Interviewer: How does an antibody grip a surface that mixes exposed aromatic rings with charged side chains? The target is a DUF4286 domain-containing protein from Methylomonas.

Target sequence: MKPLEPKIYILKVFFKQSDFLQVKRLCSDLGIMPENTNEIGEDDWGHRGYLELWFQEVTDKSITLHIQKQRNKTAKKYMENLQQFFDDLYSLEYVEYLVYLD

Starting antibody Fv: VH: EVQLLESGGGLVQPGGSLRLSCAASGFTFSSYLMSWVRQAPGKGLEWVSAIKAGSSSTYYADSVKGRFTISRDNSKNTLYLQMNSLRAEDTAVYYCAKGKGARGILDFWGQGTLVTVSS VL: DIQMTQSPSSLSASVGDRVTITCRASQSIFFFLNWYQQKPGKAPKLLIYAADSLESGVPSRFSGSGSGTDFTLTISSLQPEDFATYYCQQDLQTTLTFGQGTKVEIK

In silico complex, binder last:
Amino acid sequence: MKPLEPKIYILKVFFKQSDFLQVKRLCSDLGIMPENTNEIGEDDWGHRGYLELWFQEVTDKSITLHIQKQRNKTAKKYMENLQQFFDDLYSLEYVEYLVYLD
Amino acid sequence: EVQLLESGGGLVQPGGSLRLSCAASGFTFSSYLMSWVRQAPGKGLEWVSAIKAGSSSTYYADSVKGRFTISRDNSKNTLYLQMNSLRAEDTAVYYCAKGKGARGILDFWGQGTLVTVSS
Amino acid sequence: DIQMTQSPSSLSASVGDRVTITCRASQSIFFFLNWYQQKPGKAPKLLIYAADSLESGVPSRFSGSGSGTDFTLTISSLQPEDFATYYCQQDLQTTLTFGQGTKVEIK
């Protein structure tokens, strides 16, 4: 049995106690290209490779990411891009832990 | 060729201390997550601890928090586990394991070192 | 902590049989699920990572499937060298957890 469509992944990223602009720093460090070039924050979109990312529930300690496949891109490439994205995310020293959301 | 070699195991009394070492070669040690996993005789695998490449982010199983300390010396390509206040239930083979990258996908394991805690 | 529960705890099968082992996570772990094989007296060996990705050098008779909370390791045609204990393990959190293991015995 194989999934017919790639799943949307929703996770909450928690940061160590630091006083930075977390969405902008995260985008810069993870190579996420914002759709809005002025400022990126809550309810903004970005992309990386085959991934579309939506930033929601932004607080001083956490960010909720919604990750989905770009339209007309293959599920295989999406999953490959996801694995690399998570490896990069886990490499960030200022990220403390992740929580999966439904 | 990736190699991981654990050492420092042995027999110790309850309440005692041991320091385990894991010598690494064949990969860029400083770029990978490293972990300790133990296995009591006849039992399953139990994760013990992990340390990110940056050396400042350490993680522990609840069963060892406050008693065990993971560390790494990237200049010596060596992972350590300091075990204090040892208990009989800490008796196990301790494996050193390498992450595939920054995540806990443990793609290479050493052969283990036996720690026996007995009165 | 994310708890991993394997089923069955042990099984016996004949060479050539299709063997299926299941793993359930206490919460969704996406595809952050790895499978390991351990033979008596040996260190564990990674078989499958990211739920369905086969590690280099692992025979194609091994496959993984699932996402979310329910995962399956399948051996399509059991061989004598597959006598071992198999573990699932989540890596969504860096506080890793293993299933309790499934011992596969060949009749």

Designer: It has to cover the rings while giving nearby polar groups partners. At the start, VL phenylalanines lie against target Tyr9, Phe86, Tyr90 and Tyr100, VH CDR-H3 meets the helix carrying Asp87, and CDR-H2 reaches Lys16 and Glu93. Numbering is sequential along each chain. All structures and binding effects here are computed predictions, and none is measured.

Interviewer: Take VL Leu92Ile + Thr94Phe. In CDR-L3, the Leu92 backbone hydrogen-bonds to target Tyr90, which Thr94 only grazes.

Designer: The pair is predicted to be advantageous and becomes the incumbent. Ile92 keeps the backbone bond and Phe94 packs against Tyr90, although hydrogen bonds from VH Lys52, VH Ser56 and VL Ser67 disappear. Added ring contact plausibly helps, but the trial cannot apportion credit.

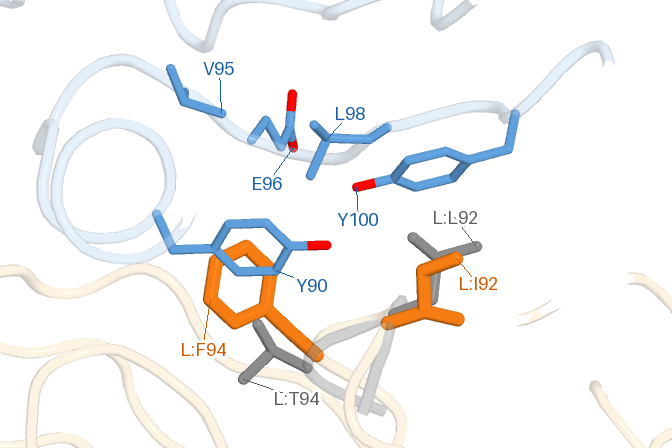
VL Leu92Ile + Thr94Phe near target Tyr90 and Tyr100, with old side chains gray, new ones orange and target residues blue. In every panel, a dashed line is a polar contact in that particular model; the text counts only contacts that most of the models share.

Interviewer: What about VH Gly54Arg? This CDR-H2 glycine lightly touches target Glu93.

Designer: It is predicted to be tolerated, with no gain, so the incumbent stays. Arginine also only brushes Glu93. Nearby opposite charges do not guarantee a salt bridge.

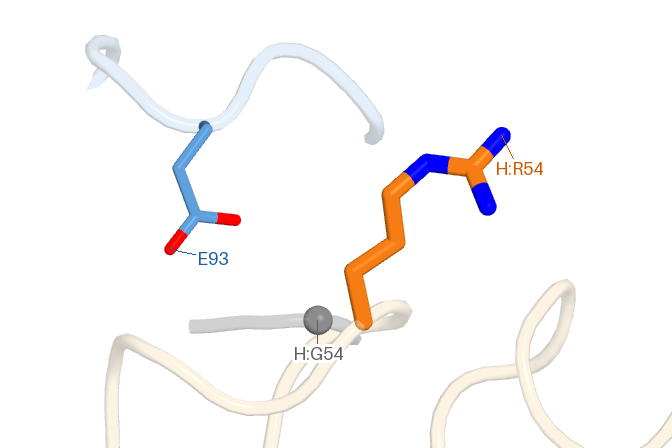
VH Gly54Arg beside target Glu93.

Interviewer: In the same loop, VH Ser57Ala removes a hydroxyl from a residue that skims target Lys16 and Glu93.

Designer: The prediction is essentially unchanged, and the substitution is not kept. Alanine has no steady contact, suggesting that the serine contributes little here.

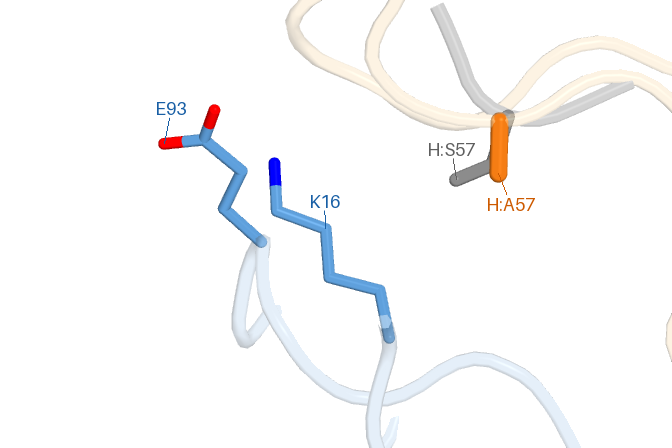
VH Ser57Ala near target Lys16 and Glu93.

Interviewer: How does VL Ile92Leu + Phe94Asp fare? Both current residues engage target Tyr90, by backbone bond and packing respectively.

Designer: It is predicted to be severely damaging, with no reliable binding geometry. Leucine already works in the starting design, so suspicion falls on aspartate, which replaces a ring with a negative charge near target Glu96.

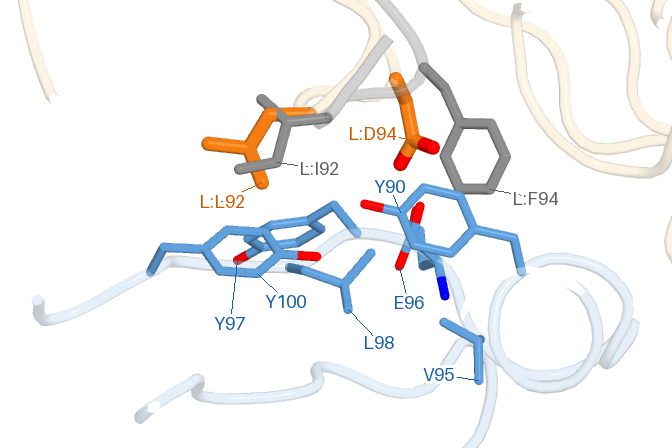
VL Ile92Leu + Phe94Asp laid onto the incumbent's pose, near target Tyr90, Glu96 and Tyr97.

Interviewer: Consider VH Ser56Thr + Tyr59Arg. Ser56 grazes target Lys16, and Tyr59 hydrogen-bonds to the backbone of target Glu96.

Designer: This pair, too, is predicted to be very damaging. The complex is too uncertain to read contacts from. Either branching at 56 or a long, charged side chain at 59 might disturb the loop's fit.

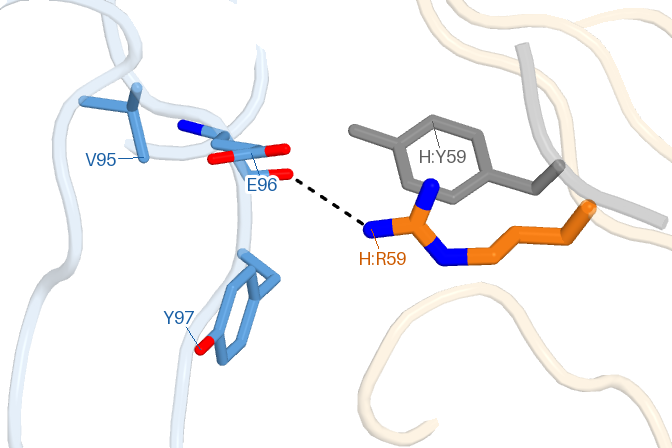
VH Tyr59Arg near target Val95, Glu96 and Tyr97.

Interviewer: And VL Ile92Arg alone? The isoleucine bonds to target Tyr90 through its backbone.

Designer: The change is predicted to be highly damaging, leaving no dependable pose. Arginine has the same backbone groups, so the likely problem is fitting its length and charge into a largely hydrophobic neighborhood.

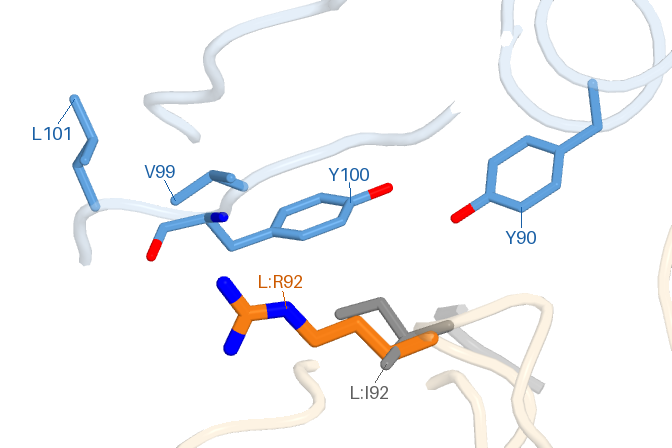
VL Ile92Arg laid onto the incumbent's pose, near target Tyr90, Val99, Tyr100 and Leu101.

Interviewer: VL Phe31Ser + Ile92Val shrinks both side chains. Phe31, in CDR-L1, rests on target Met79, Leu82, Gln83 and Phe86, while Ile92 has its backbone bond to Tyr90.

Designer: That is predicted to be plainly damaging, and the binding arrangement becomes uncertain. Serine probably cannot cover the patch under the ring, though valine may share the blame.

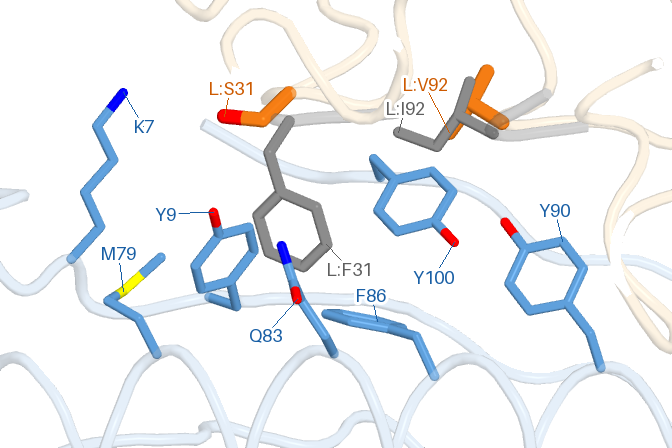
VL Phe31Ser + Ile92Val with target Met79, Gln83, Phe86 and Tyr90.

Interviewer: What happens with VH Ser56Glu + Arg103Tyr? Ser56 brushes target Lys16, and Arg103, in CDR-H3, lies against target Phe86, Asp87 and Tyr90.

Designer: Together they are predicted to be severely damaging, and no credible pose emerges. Tyrosine removes a positive charge beside Asp87, while glutamate adds a negative one near target Glu93. Either could be costly.

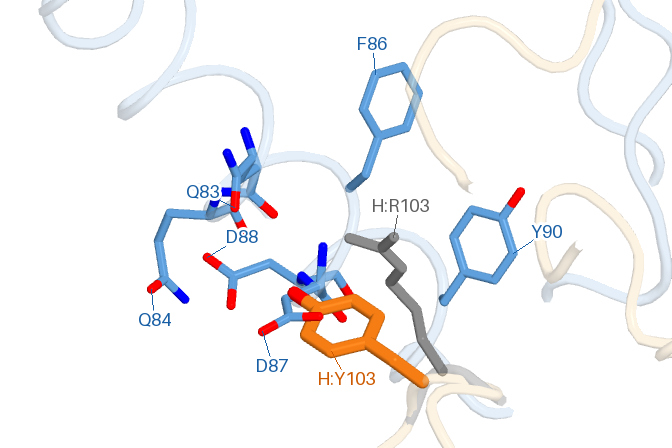
VH Arg103Tyr laid onto the incumbent's pose, near target Phe86, Asp87 and Tyr90.

Interviewer: Then VL Asp91Val + Phe94Tyr. Asp91 just reaches target Tyr90, and Phe94 packs against it.

Designer: This is predicted to be heavily damaging, with no trustworthy placement on the target. Asp91 might support the loop's shape, or the added hydroxyl might fit poorly. The trial cannot separate these possibilities.

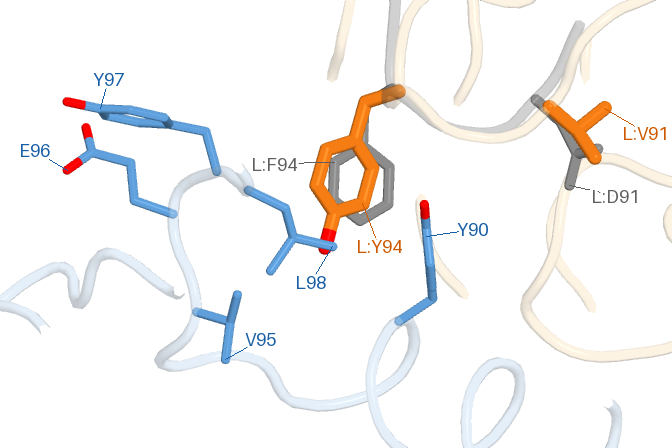
VL Asp91Val + Phe94Tyr near target Tyr90, Glu96 and Tyr97.

Interviewer: What of VH Tyr59His + VL Phe30Gly? Tyr59 bonds to the target's Glu96 backbone, and Phe30 covers target Tyr9 and Tyr100.

Designer: The pair is predicted to be tolerated, level with the incumbent, which stays. Histidine only grazes Glu96, and glycine only grazes Tyr100. Both original contacts therefore seem dispensable, which argues against the lost Tyr59 bond alone explaining the earlier result with arginine.

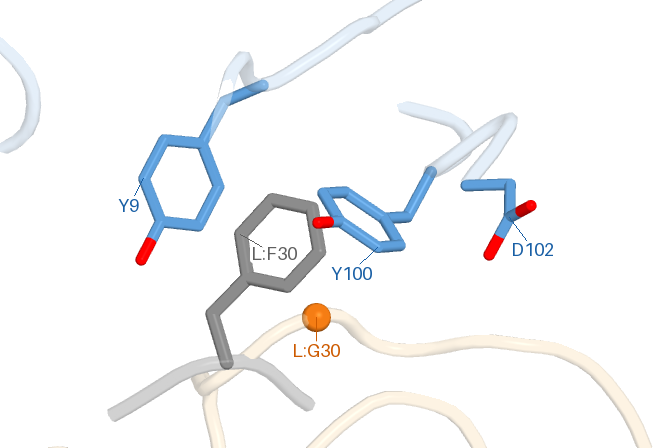
VL Phe30Gly near target Tyr9, Tyr100 and Asp102.

Interviewer: VL Ser53Lys changes a CDR-L2 residue with no consistent target contact.

Designer: It is predicted to be advantageous and joins the incumbent. Lysine reaches target Gln83, though only lightly. Its length and charge may suit this polar edge, but so faint a contact hardly explains the gain.

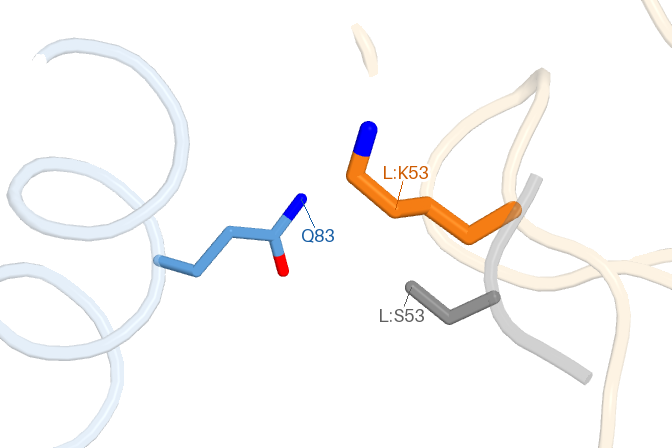
VL Ser53Lys beside target Gln83.

Interviewer: How about VH Arg103Leu? The arginine packs against target Phe86, Asp87 and Tyr90, and now forms a salt bridge with Asp87.

Designer: On its own, leucine is predicted to be severely damaging. No convincing pose remains. Hydrophobic bulk apparently cannot replace a side chain that both lies along the rings and pairs with the carboxylate.

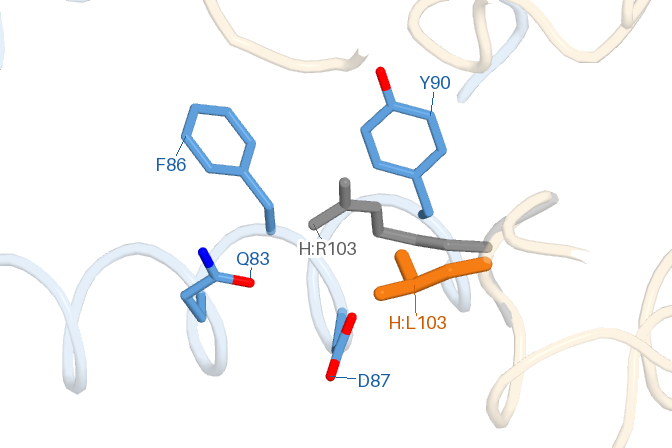
VH Arg103Leu laid onto the incumbent's pose, near target Phe86, Asp87 and Tyr90.

Interviewer: Take VH Ala53Gln + Gly54Arg. Neither existing residue steadily touches the target in this incumbent.

Designer: The combination is predicted to be advantageous and is carried forward. Gln53 brushes target Ser91 and Glu93, while Arg54 packs against Glu93 and bonds to it through its own backbone. VH Lys52 gains packing on Glu93, and VH Ser56 gains hydrogen bonds to Lys16 and Glu93. VH Ser57 loses its Lys16 bond, and VL Ser28 leaves Tyr100. Since Gly54Arg alone is neutral on an earlier incumbent, the gain may come from the loop settling differently with both substitutions.

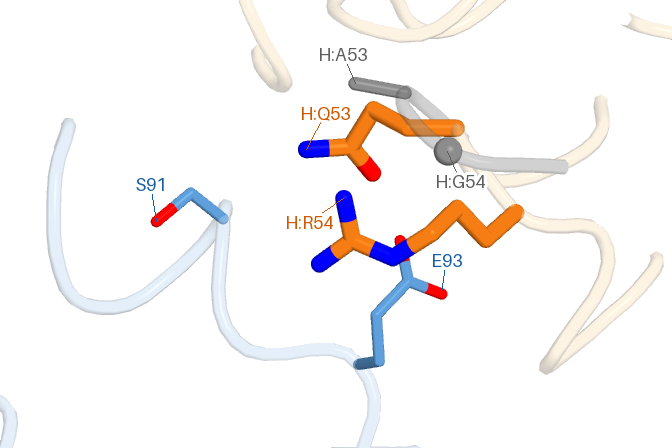
VH Ala53Gln + Gly54Arg beside target Ser91 and Glu93.

Interviewer: And VL Phe31Ile + Phe94Tyr? Phe31 spans target Tyr9, Met79, Leu82, Gln83 and Phe86, and Phe94 rests on Tyr90.

Designer: They are predicted to be strongly damaging. Ile31 packs only against target Leu4 and Gln83, whereas Tyr94 keeps its Tyr90 packing and adds a bond to that residue's backbone. Lost coverage at 31 looks the likelier cause, although both trials containing Tyr94 fare badly.

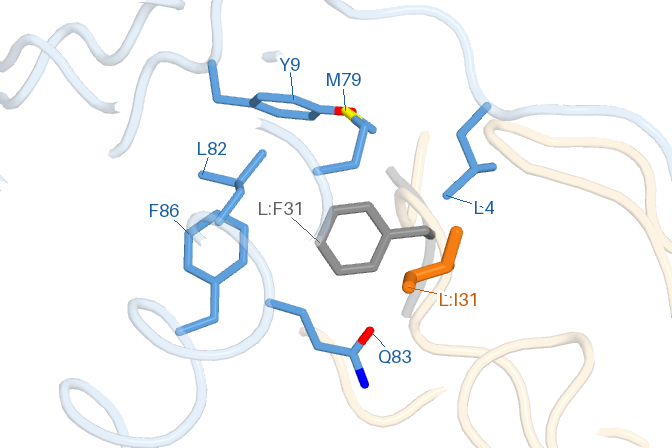
VL Phe31Ile with target Leu4, Tyr9, Met79, Gln83 and Phe86.

Interviewer: What about VH Arg103Asn + VL Phe31Leu? Arg103 packs on target Tyr90 and Asp87 and salt-bridges the latter, while Phe31 covers that same hydrophobic patch.

Designer: The outcome is predicted to be very damaging, without a reliable pose. Asparagine lacks arginine's reach and charge, and leucine lacks the broad, flat ring. Both explanations fit earlier trials, but neither is isolated here.

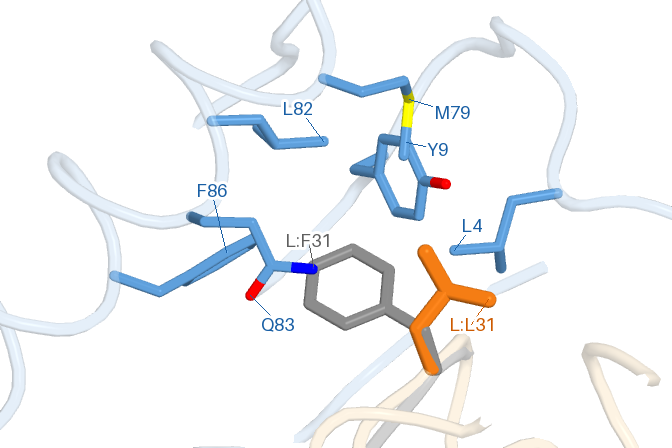
VL Phe31Leu laid onto the incumbent's pose, near target Tyr9, Met79, Leu82 and Phe86.

Interviewer: Consider VH Leu33Tyr + VL Asp52Glu, in CDR-H1 and CDR-L2. Neither original residue makes a steady target contact.

Designer: This pair is predicted to be advantageous and becomes the incumbent. The new residues make no steady contact either. Elsewhere, VH Gln53 gains a hydrogen bond to the target's Ser91 backbone, VL Lys53 gains one to Gln83, and VL Phe30 packs against Lys7. The effect may be indirect, through loop positioning.

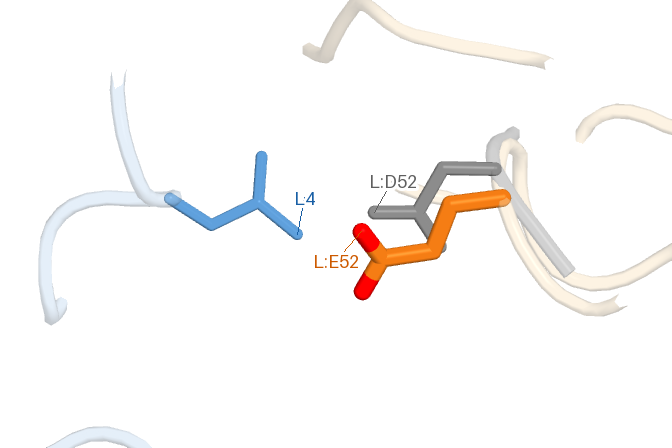
VL Asp52Glu near target Leu4.

Interviewer: Which design comes out best overall?

Designer: This incumbent, which is predicted to be far better than the start and has a confidently modelled interface. It carries VH Leu33Tyr + Ala53Gln + Gly54Arg and VL Asp52Glu + Ser53Lys + Leu92Ile + Thr94Phe.

Final sequences: VH: EVQLLESGGGLVQPGGSLRLSCAASGFTFSSYYMSWVRQAPGKGLEWVSAIKQRSSSTYYADSVKGRFTISRDNSKNTLYLQMNSLRAEDTAVYYCAKGKGARGILDFWGQGTLVTVSS VL: DIQMTQSPSSLSASVGDRVTITCRASQSIFFFLNWYQQKPGKAPKLLIYAAEKLESGVPSRFSGSGSGTDFTLTISSLQPEDFATYYCQQDIQFTLTFGQGTKVEIK

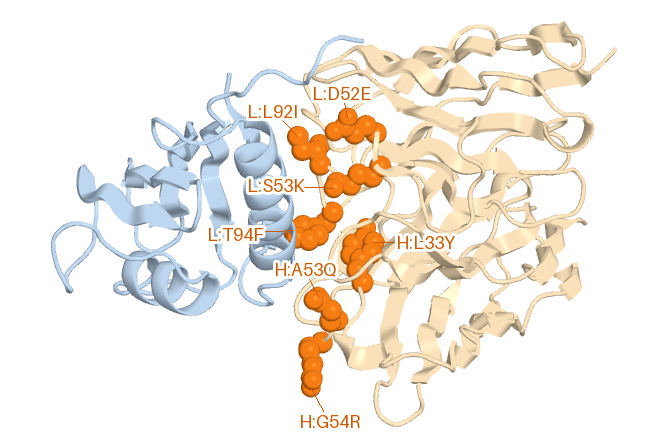
The whole final complex, with the target pale blue, the binder pale orange and side chains that differ from the start as orange spheres.

Interviewer: So what does this target want from a binder?

Designer: The predictions favor aromatic cover with well-placed polar partners. VL Phe31 covers target Tyr9, Met79 and Phe86, while VL Phe32 and Phe94 flank Tyr90. VL 92 suits an aliphatic residue such as isoleucine, with its backbone bonded to Tyr90. VH Arg103 supplies both packing and a charge for Asp87. Around target Ser91 and Glu93, the favored CDR-H2 has Lys52, Gln53, Arg54 and Ser56, bonding largely through backbone groups. VL Lys53 offers a long donor to Gln83. VH Ser57, VH Tyr59 and VL Phe30 appear more negotiable, within limits.

The predictions most clearly disfavor arginine at VL 92 and leucine at VH 103. On evidence from paired substitutions, they also argue against other uncharged residues at VH 103, nonaromatic residues at VL 31, and aspartate or possibly tyrosine at VL 94.